Biochemist: The target is the DUF2007 domain-containing protein from Parvularculaceae, and the binder is a nanobody. Residue numbers simply count along each chain as shown.

Target sequence: MSLVEIMILEDAGSISFVENVLRSENIVFRVAGDDHSPGRRPRLLVAKDDLEHAYNLLIEIGFEKRVYSKPRLGLQ

Starting nanobody: EVQLVESGGGLVQAGGSLRLFCAASGFTVSDYNMAWLRQAPGKRREWVALITTSGSTYYADSVKDRFTISRDNAKNTVSLQMNSLKPEDTAIYFCARLGPGRPRLWGQGTQVTVSS

Computed backbone of the complex, before any changes:
């Protein structure tokens, strides 16, 4: 399974919100780096096959400023 | 046809309170994750609060401890109690049904204006 990093998560509420939304959409994902160290922030990774779906969804629910750009993600 | 209708918005002084309501028709609110989002003039939409099918609630940091999302299954409504309102809470507030696929249903929104 190939996972692609799609955004940084800033806080516990956003992590919970995004996890619940992605789970309800059957998007395969992981949150990596949730150790709360300064300078280290949790990162959201999604399965490559779900990447475009996740991208569009995250934009719609208010994470446009956080989601990585289409060129960075390899999307057109 | 499924529909969400927001109400309860208005003009309020800073420090005041408002309660927003989201009436759903055509589906049962407890079957979906339901959310409030808001959009201020010239700004992008941001999430505010989430209530899951299990009843768990989550809030954006900017509103935590001031806003409370709740669900009334008998009336098929979701509400947002907003306390200690600040001018930066001024926005159009939208109720959203979240579910399989993208959010499929948004209301038209209700304006909240907080004067200083």

Structural biologist: Every structure and every effect on binding we discuss here is computed; none has been measured.

Biochemist: The first mutant carries three edits. A35→V is in CDR1, where A35 only grazes the target's F17. Y58→P is in CDR2, where Y58 rests against S16. R104→W is in CDR3, where R104 has no steady contact. What happens?

Structural biologist: Together they are predicted to stabilize the complex strongly, so all three are carried forward. V35 now sits firmly against F17, and P58 touches G13 as well as S16. W104 covers V21, L57 and I61 and hydrogen-bonds to E25. A likely reason is that a large aromatic side chain suits that nonpolar patch better than a charged arginine, though the three edits aren't separated.

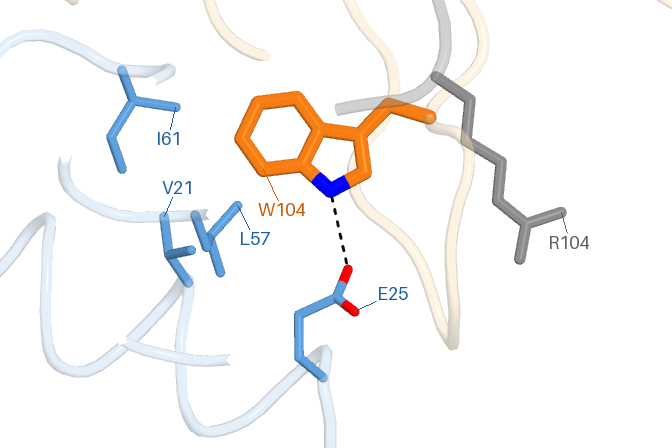
R104→W in close-up, with the old side chain in gray, the new one in orange and the target's V21, E25, L57 and I61 in blue. Only one of the repeated predictions is pictured each time, with dashes for its possible hydrogen bonds; the text follows the consensus of the predictions, so the two can differ.

Biochemist: On that new running best, take L50→Q, P58→Q and R102→L. L50, in CDR2, packs against F17 and N20; P58 lies on G13 and S16; R102, in CDR3, contacts E25 and forms a salt bridge with E60.

Structural biologist: This mutant is predicted to destabilize the complex strongly, and the running best stays. Q50 keeps F17 but loses N20. Q58 gives up G13, though it hydrogen-bonds to N20, and L102 moves onto N56 and L57. W104 also loses its hydrogen bond to E25. Polar glutamines replacing nonpolar side chains near F17 may be part of the problem, but no single edit can be blamed.

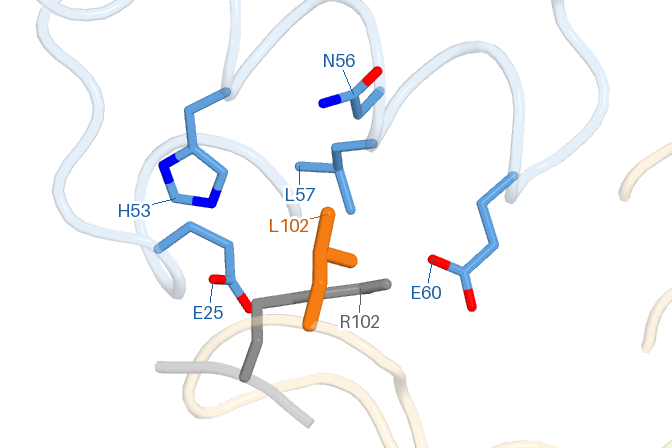
R102→L in close-up, with the target's E25, H53, N56, L57 and E60.

Biochemist: Now V35→L, Y59→W and R102→K. V35 packs on F17, Y59 in CDR2 brushes G13, and R102 has the contacts you just described, with E25 and E60.

Structural biologist: Again the complex is predicted to be strongly destabilized, so none of these is kept. L35 still meets F17 and W59 still brushes G13, while K102 finds no steady partner. Elsewhere there are gains: the binder's R45 forms a salt bridge with E60, T52 reaches N20 and P58 reaches F17. With losses and gains so mixed, the contacts don't explain the size of the drop.

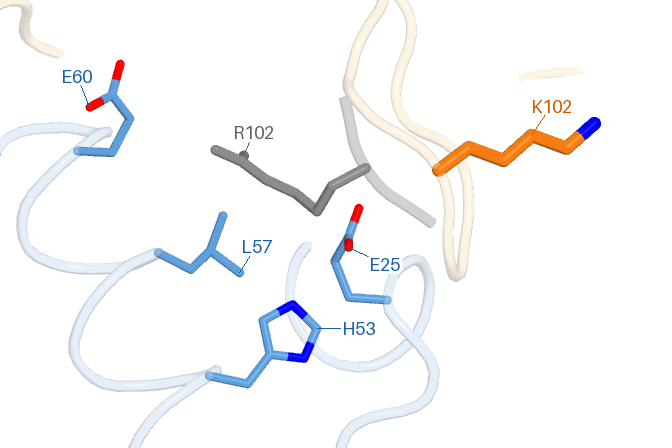
R102→K in close-up, with the target's E25, H53, L57 and E60.

Biochemist: Next, L50→F, L98→I and G99→N. L50 packs on F17 and N20. In CDR3, L98 packs on V21, and G99 lightly touches S24 and E25.

Structural biologist: The mutant is predicted to destabilize the complex, and the running best is unchanged. F50 holds both of its predecessor's contacts, and R45 gains a salt bridge with E60. However, I98 only skims V21 and S24, N99 only skims E25, and R102 no longer packs on E25. The weaker nonpolar contact at V21 is one plausible cause, but the edits came as a set.

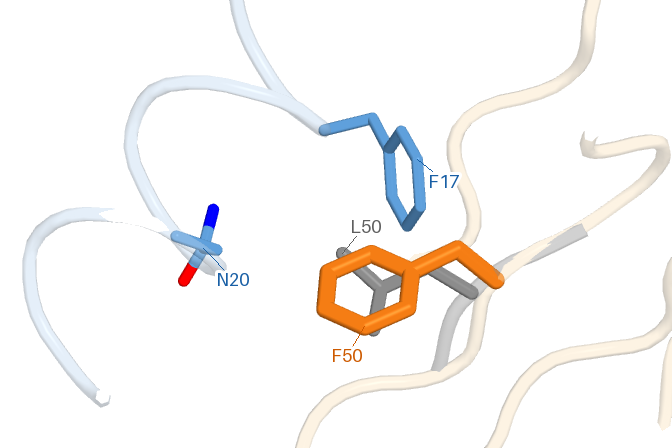
L50→F in close-up, with the target's F17 and N20.

Biochemist: What about P58→Y, P100→G and W104→R? P58 sits on G13 and S16, P100 in CDR3 lightly touches S24 and N26, and W104 covers V21, L57 and I61 while hydrogen-bonding to E25.

Structural biologist: This one too is predicted to destabilize the complex, and it isn't adopted. The nanobody docks differently: Y58 now occupies the V21, L57 and I61 patch, G100 brushes G62 and R66, and R104 ends up near the target's R66. Two positive charges close together would tend to repel, which may contribute.

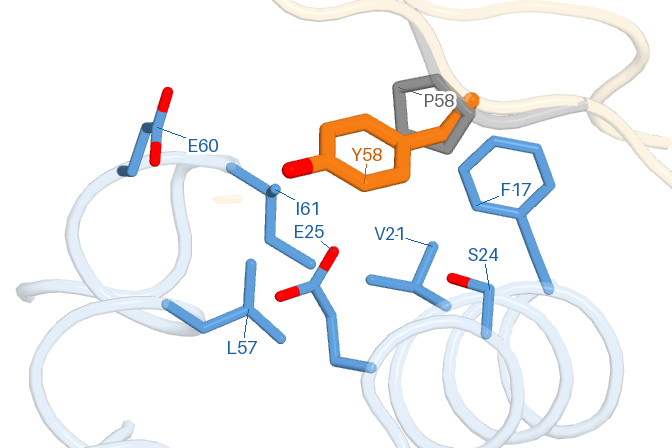
P58→Y in close-up, with the old binder laid onto the new pose and the target's F17, V21, S24, E25, L57, E60 and I61 shown.

Biochemist: Two CDR2 edits now: T52→Y and Y59→N. T52 makes slight contact with N20, and Y59 with G13.

Structural biologist: The complex is predicted to be strongly destabilized, and the running best stands. The model can't place this mutant reliably, so there are no new contacts to interpret. Tyrosine is much bulkier than threonine, and crowding at 52 is a possible reason, but Y59→N hasn't been separated from it.

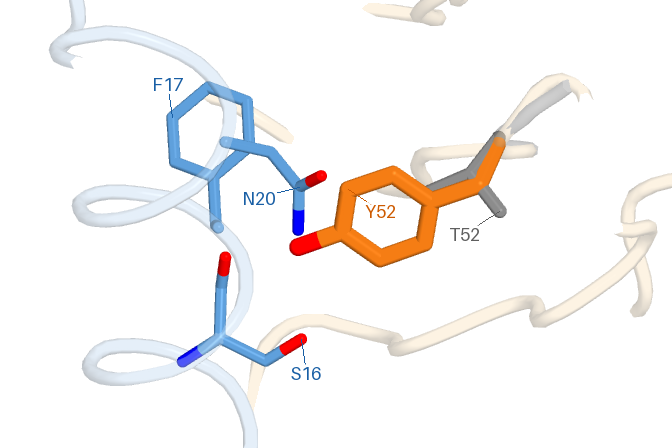
T52→Y in close-up, with the mutant laid onto the earlier design's pose beside the target's S16, F17 and N20.

Biochemist: Staying in CDR2, consider L50→M with T53→P. L50 packs on F17 and N20; T53 has no steady contact.

Structural biologist: That pair is predicted to stabilize the complex, and both edits join the running best. M50 touches the same two residues as L50 did, and P53 still touches nothing. The contacts therefore don't explain the gain. Proline may stiffen the loop, but that is only a guess, and the pair isn't split.

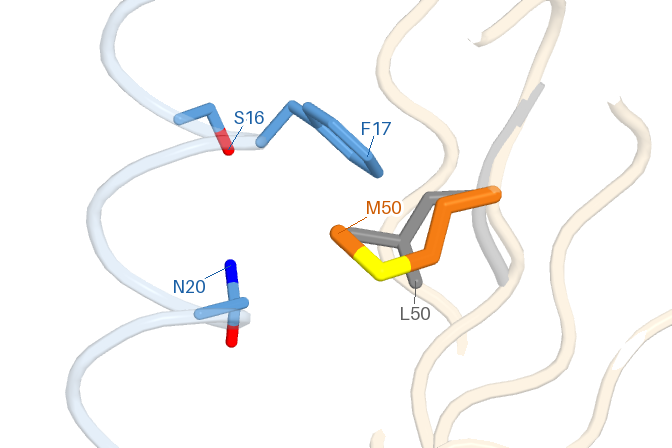
L50→M in close-up, with the target's S16, F17 and N20.

Biochemist: On the updated design, try V35→D, P100→T and R102→Y. V35 packs on F17, P100 skims S24, and R102 contacts E25 and pairs with E60.

Structural biologist: This mutant is predicted to destabilize the complex strongly, so its edits are dropped. No trustworthy placement emerges, and the new contacts can't be read. Putting a negative charge where valine met the aromatic F17 is a plausible culprit, but the other two edits may share the blame.

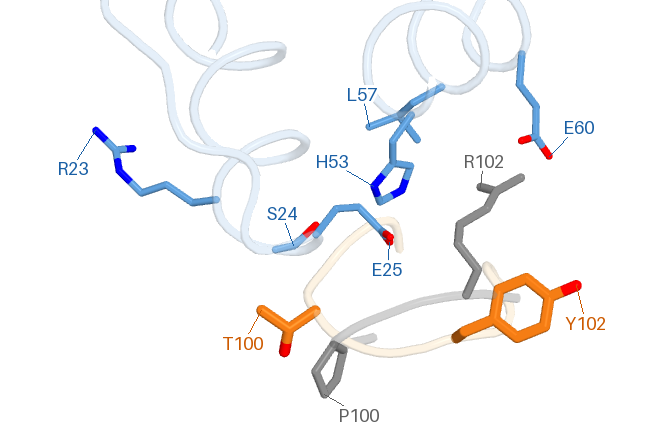
R102→Y and P100→T in close-up, with the target's R23, S24, E25, H53, L57 and E60.

Biochemist: How about S56→G, G99→A and P100→T? S56, in CDR2, grazes S16; G99 grazes S24 and E25; P100 grazes S24.

Structural biologist: A strong destabilization of the complex is predicted, and the running best holds. The binding pose shifts, with T100 now packing on I59, A99 near E60 and G56 touching nothing. Replacing a rigid proline and adding a flexible glycine could both alter loop shape, but the contacts don't show which edit matters.

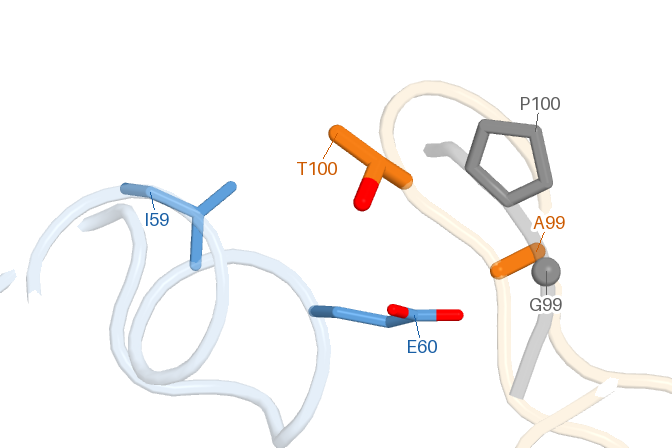
P100→T and G99→A in close-up, with the old binder laid onto the new pose and the target's I59 and E60 shown.

Biochemist: Then P58→G with G101→L. P58 packs on G13 and S16, and G101 in CDR3 lightly touches S24 and E25.

Structural biologist: The pair is predicted to destabilize the complex strongly and goes no further. Neither G58 nor L101 has a steady contact. Glycine has no side chain with which to replace proline's packing, a likely contributor, although G101→L is untested alone.

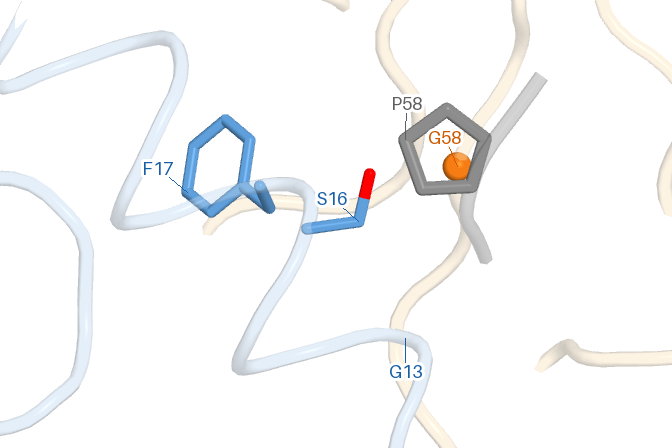
P58→G in close-up, with the target's G13, S16 and F17.

Biochemist: Here is a single edit, R102→S. It removes the arginine that contacts E25 and forms the salt bridge with E60.

Structural biologist: It is predicted to leave the complex's stability about the same, so the running best keeps R102. S102 merely skims E25, while G101 gains a backbone-to-backbone hydrogen bond with S24. The salt bridge with E60 therefore seems to add little net benefit in this model, perhaps because charged groups must shed water to pair.

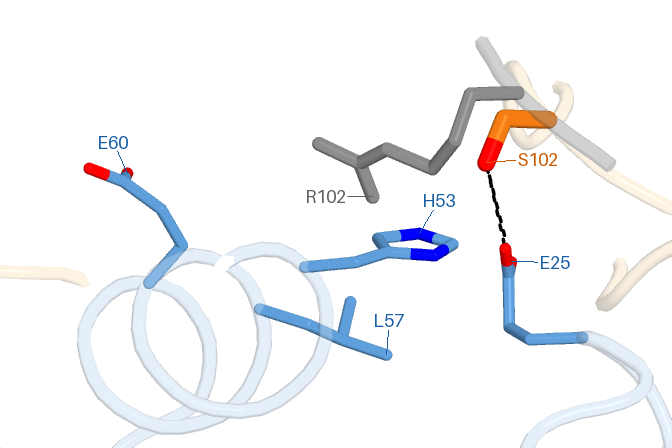
R102→S in close-up, with the target's E25, H53, L57 and E60.

Biochemist: Now G99→N, R102→K and W104→Y, all in CDR3. G99 grazes S24 and E25, R102 engages E25 and E60, and W104 covers V21, L57 and I61 with a hydrogen bond to E25.

Structural biologist: Despite several new contacts, the complex is predicted to be strongly destabilized, and the running best remains. Y104 packs on L57, E60 and I61, and its backbone hydrogen-bonds to E60, but its contacts with V21 and E25 are gone. K102 has no steady contact, and N99 only brushes E25. N33 and G101 gain hydrogen bonds to S24 and E25, and M50 reaches V21, while R44 leaves I59 and R45 loses its backbone bond with G62. Tyrosine's smaller nonpolar surface may serve the patch less well, though three edits changed at once.

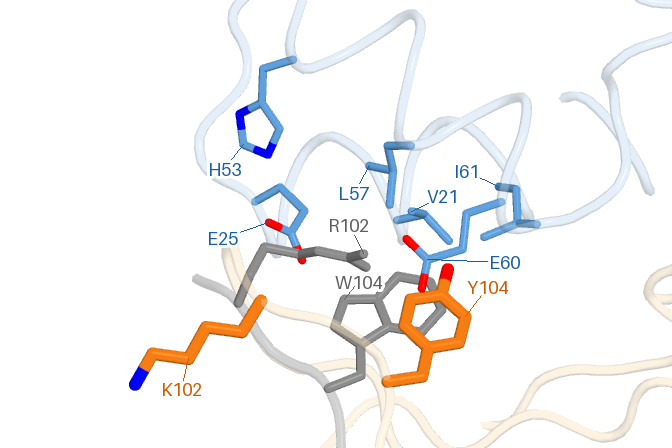
W104→Y and R102→K in close-up, with the target's V21, E25, H53, L57, E60 and I61.

Biochemist: Another single edit: P58→D, again replacing the proline on G13 and S16.

Structural biologist: Alone, it is predicted to destabilize the complex strongly, so P58 stays. D58 hydrogen-bonds to S16 and N20 but no longer packs on G13. Those bonds probably don't repay the lost packing and the cost of bringing a charge into the interface.

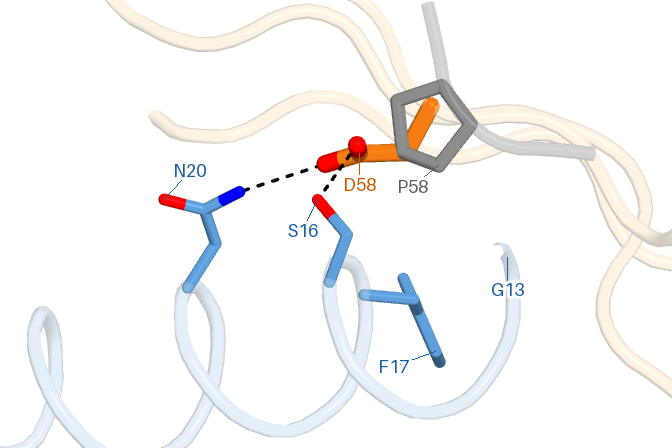
P58→D in close-up, with the target's G13, S16, F17 and N20.

Biochemist: What do Y59→N and R102→N do together? Y59 brushes G13, and R102 engages E25 and E60.

Structural biologist: They are predicted to destabilize the complex, and neither is retained. N59 still brushes G13, and N102 swaps its old contacts for a hydrogen bond to H53. Since R102→S alone made little predicted difference, losing the E60 salt bridge is a weak explanation. The contacts leave the cause open.

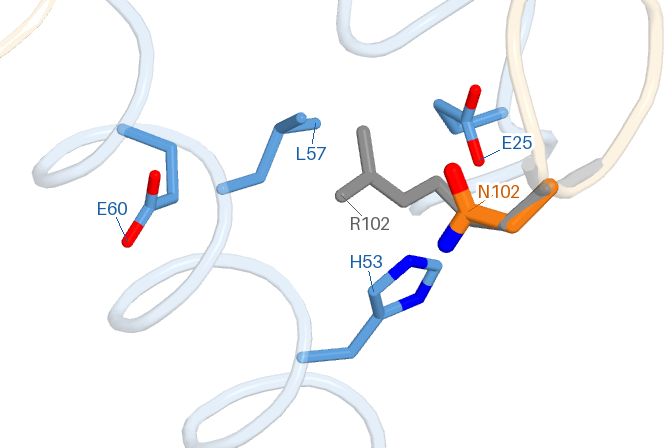
R102→N in close-up, with the target's E25, H53, L57 and E60.

Biochemist: Next come V35→T, G99→P and G101→R. V35 packs on F17, while G99 and G101 both lightly touch S24 and E25.

Structural biologist: The complex is predicted to be strongly destabilized, and the running best is unaltered. T35 hardly meets F17, P99 and R101 add nothing firm, and contacts by R44 with I59 and L98 with V21 disappear. Threonine's polar group is a poorer match for F17, which may account for part of the loss.

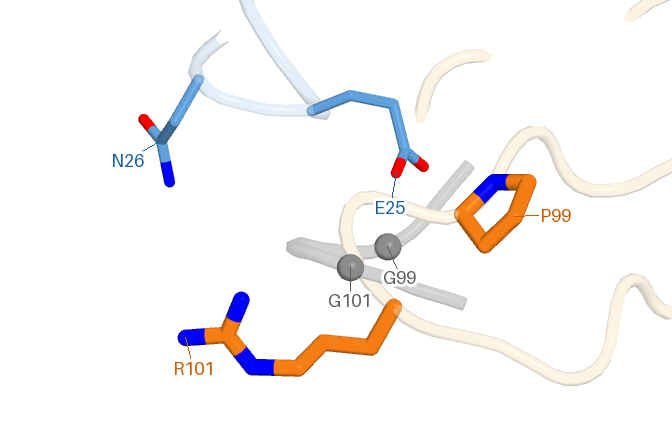
G99→P and G101→R in close-up, with the target's E25 and N26.

Biochemist: Consider P103→A on its own. P103 is in CDR3 but has no steady contact with the target.

Structural biologist: This edit is predicted to stabilize the complex, and it is carried forward. A103 touches nothing either; the changes are in its neighbours. L98 adds S24 to its contacts, and the side chain of R102 now pairs with D50 and hydrogen-bonds to the backbone of E25. Alanine constrains a loop less than proline does, which might let these residues settle better.

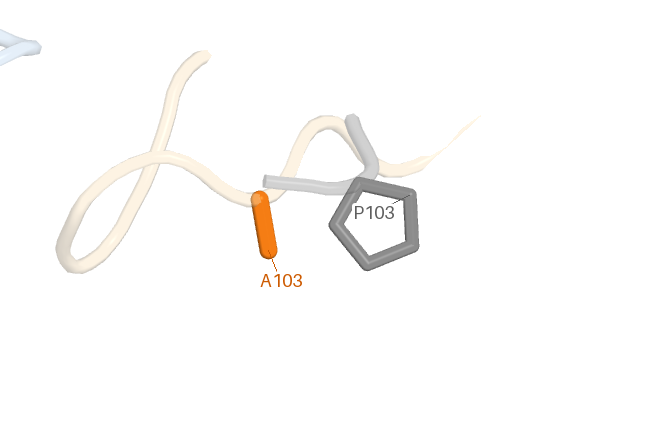
P103→A in close-up, with no target residue near enough to be drawn.

Biochemist: With R102 now packing on E25 and H53, bonded to E25's backbone and paired with D50, what does R102→K do?

Structural biologist: It is predicted to destabilize the complex, so arginine stays. K102 keeps only the packing on H53. Lysine has the same charge, but arginine's larger charged group can form more hydrogen bonds at once, which probably matters in this arrangement.

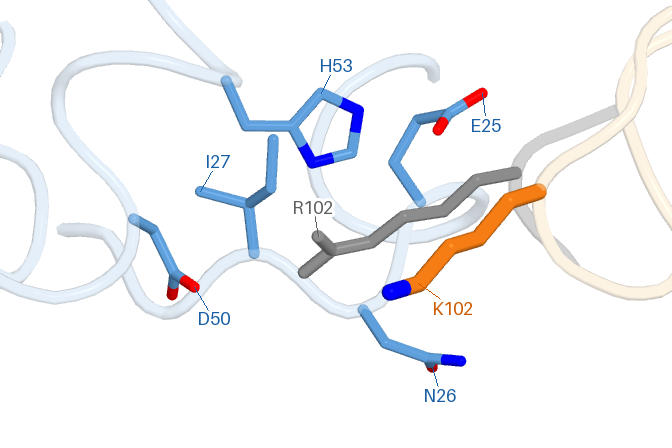
R102→K in close-up, with the target's E25, N26, I27, D50 and H53.

Biochemist: Which design finishes as the overall best?

Structural biologist: The one with A35→V, L50→M, T53→P, Y58→P, P103→A and R104→W. It is predicted to be far more stable in complex than the start.

Final nanobody: EVQLVESGGGLVQAGGSLRLFCAASGFTVSDYNMVWLRQAPGKRREWVAMITPSGSTPYADSVKDRFTISRDNAKNTVSLQMNSLKPEDTAIYFCARLGPGRAWLWGQGTQVTVSS

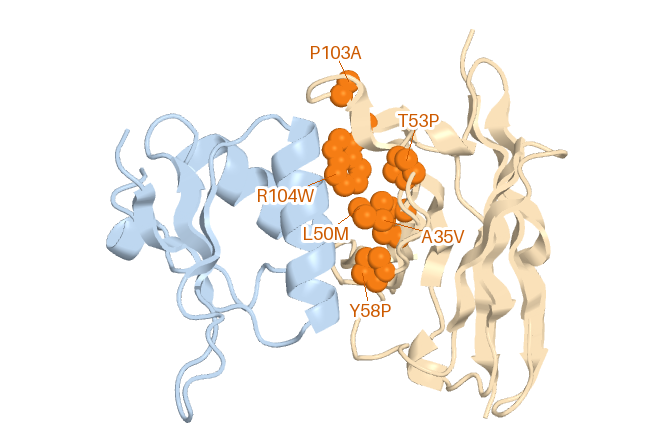
The whole final complex, with the target in pale blue, the binder in pale orange and the side chains that differ from the start as orange spheres.

Biochemist: So what does this target want from a binder?

Structural biologist: The predictions favor nonpolar side chains over its nonpolar surface. At 104, tryptophan suits V21, L57 and I61; arginine and tyrosine appear only in weaker mutants, always alongside other edits. At 35, valine suits F17, while leucine, threonine and aspartate all came in losing sets. At 50, methionine is favored beside F17 and N20, though its gain came with T53→P.

Biochemist: And the remaining positions?

Structural biologist: Proline is favored at 58, against G13 and S16. Aspartate is clearly worse there by itself, and glutamine, tyrosine and glycine fared badly in combinations. At 102, context decides: serine was about neutral earlier, but once P103→A is in place, arginine is favored over lysine, near D50 and E25. L37 on I61, W47 on G13, S14, F17 and F63, and R44 paired with E64 complete the modelled interface, but no edit tested them. What the predictions advise against is charge at 58 and, more tentatively, polar groups facing F17, positive charge near R66 and casual changes to the CDR3 loop. A new hydrogen bond is no guarantee of a better predicted complex, and P103→A shows that a residue touching nothing can still matter.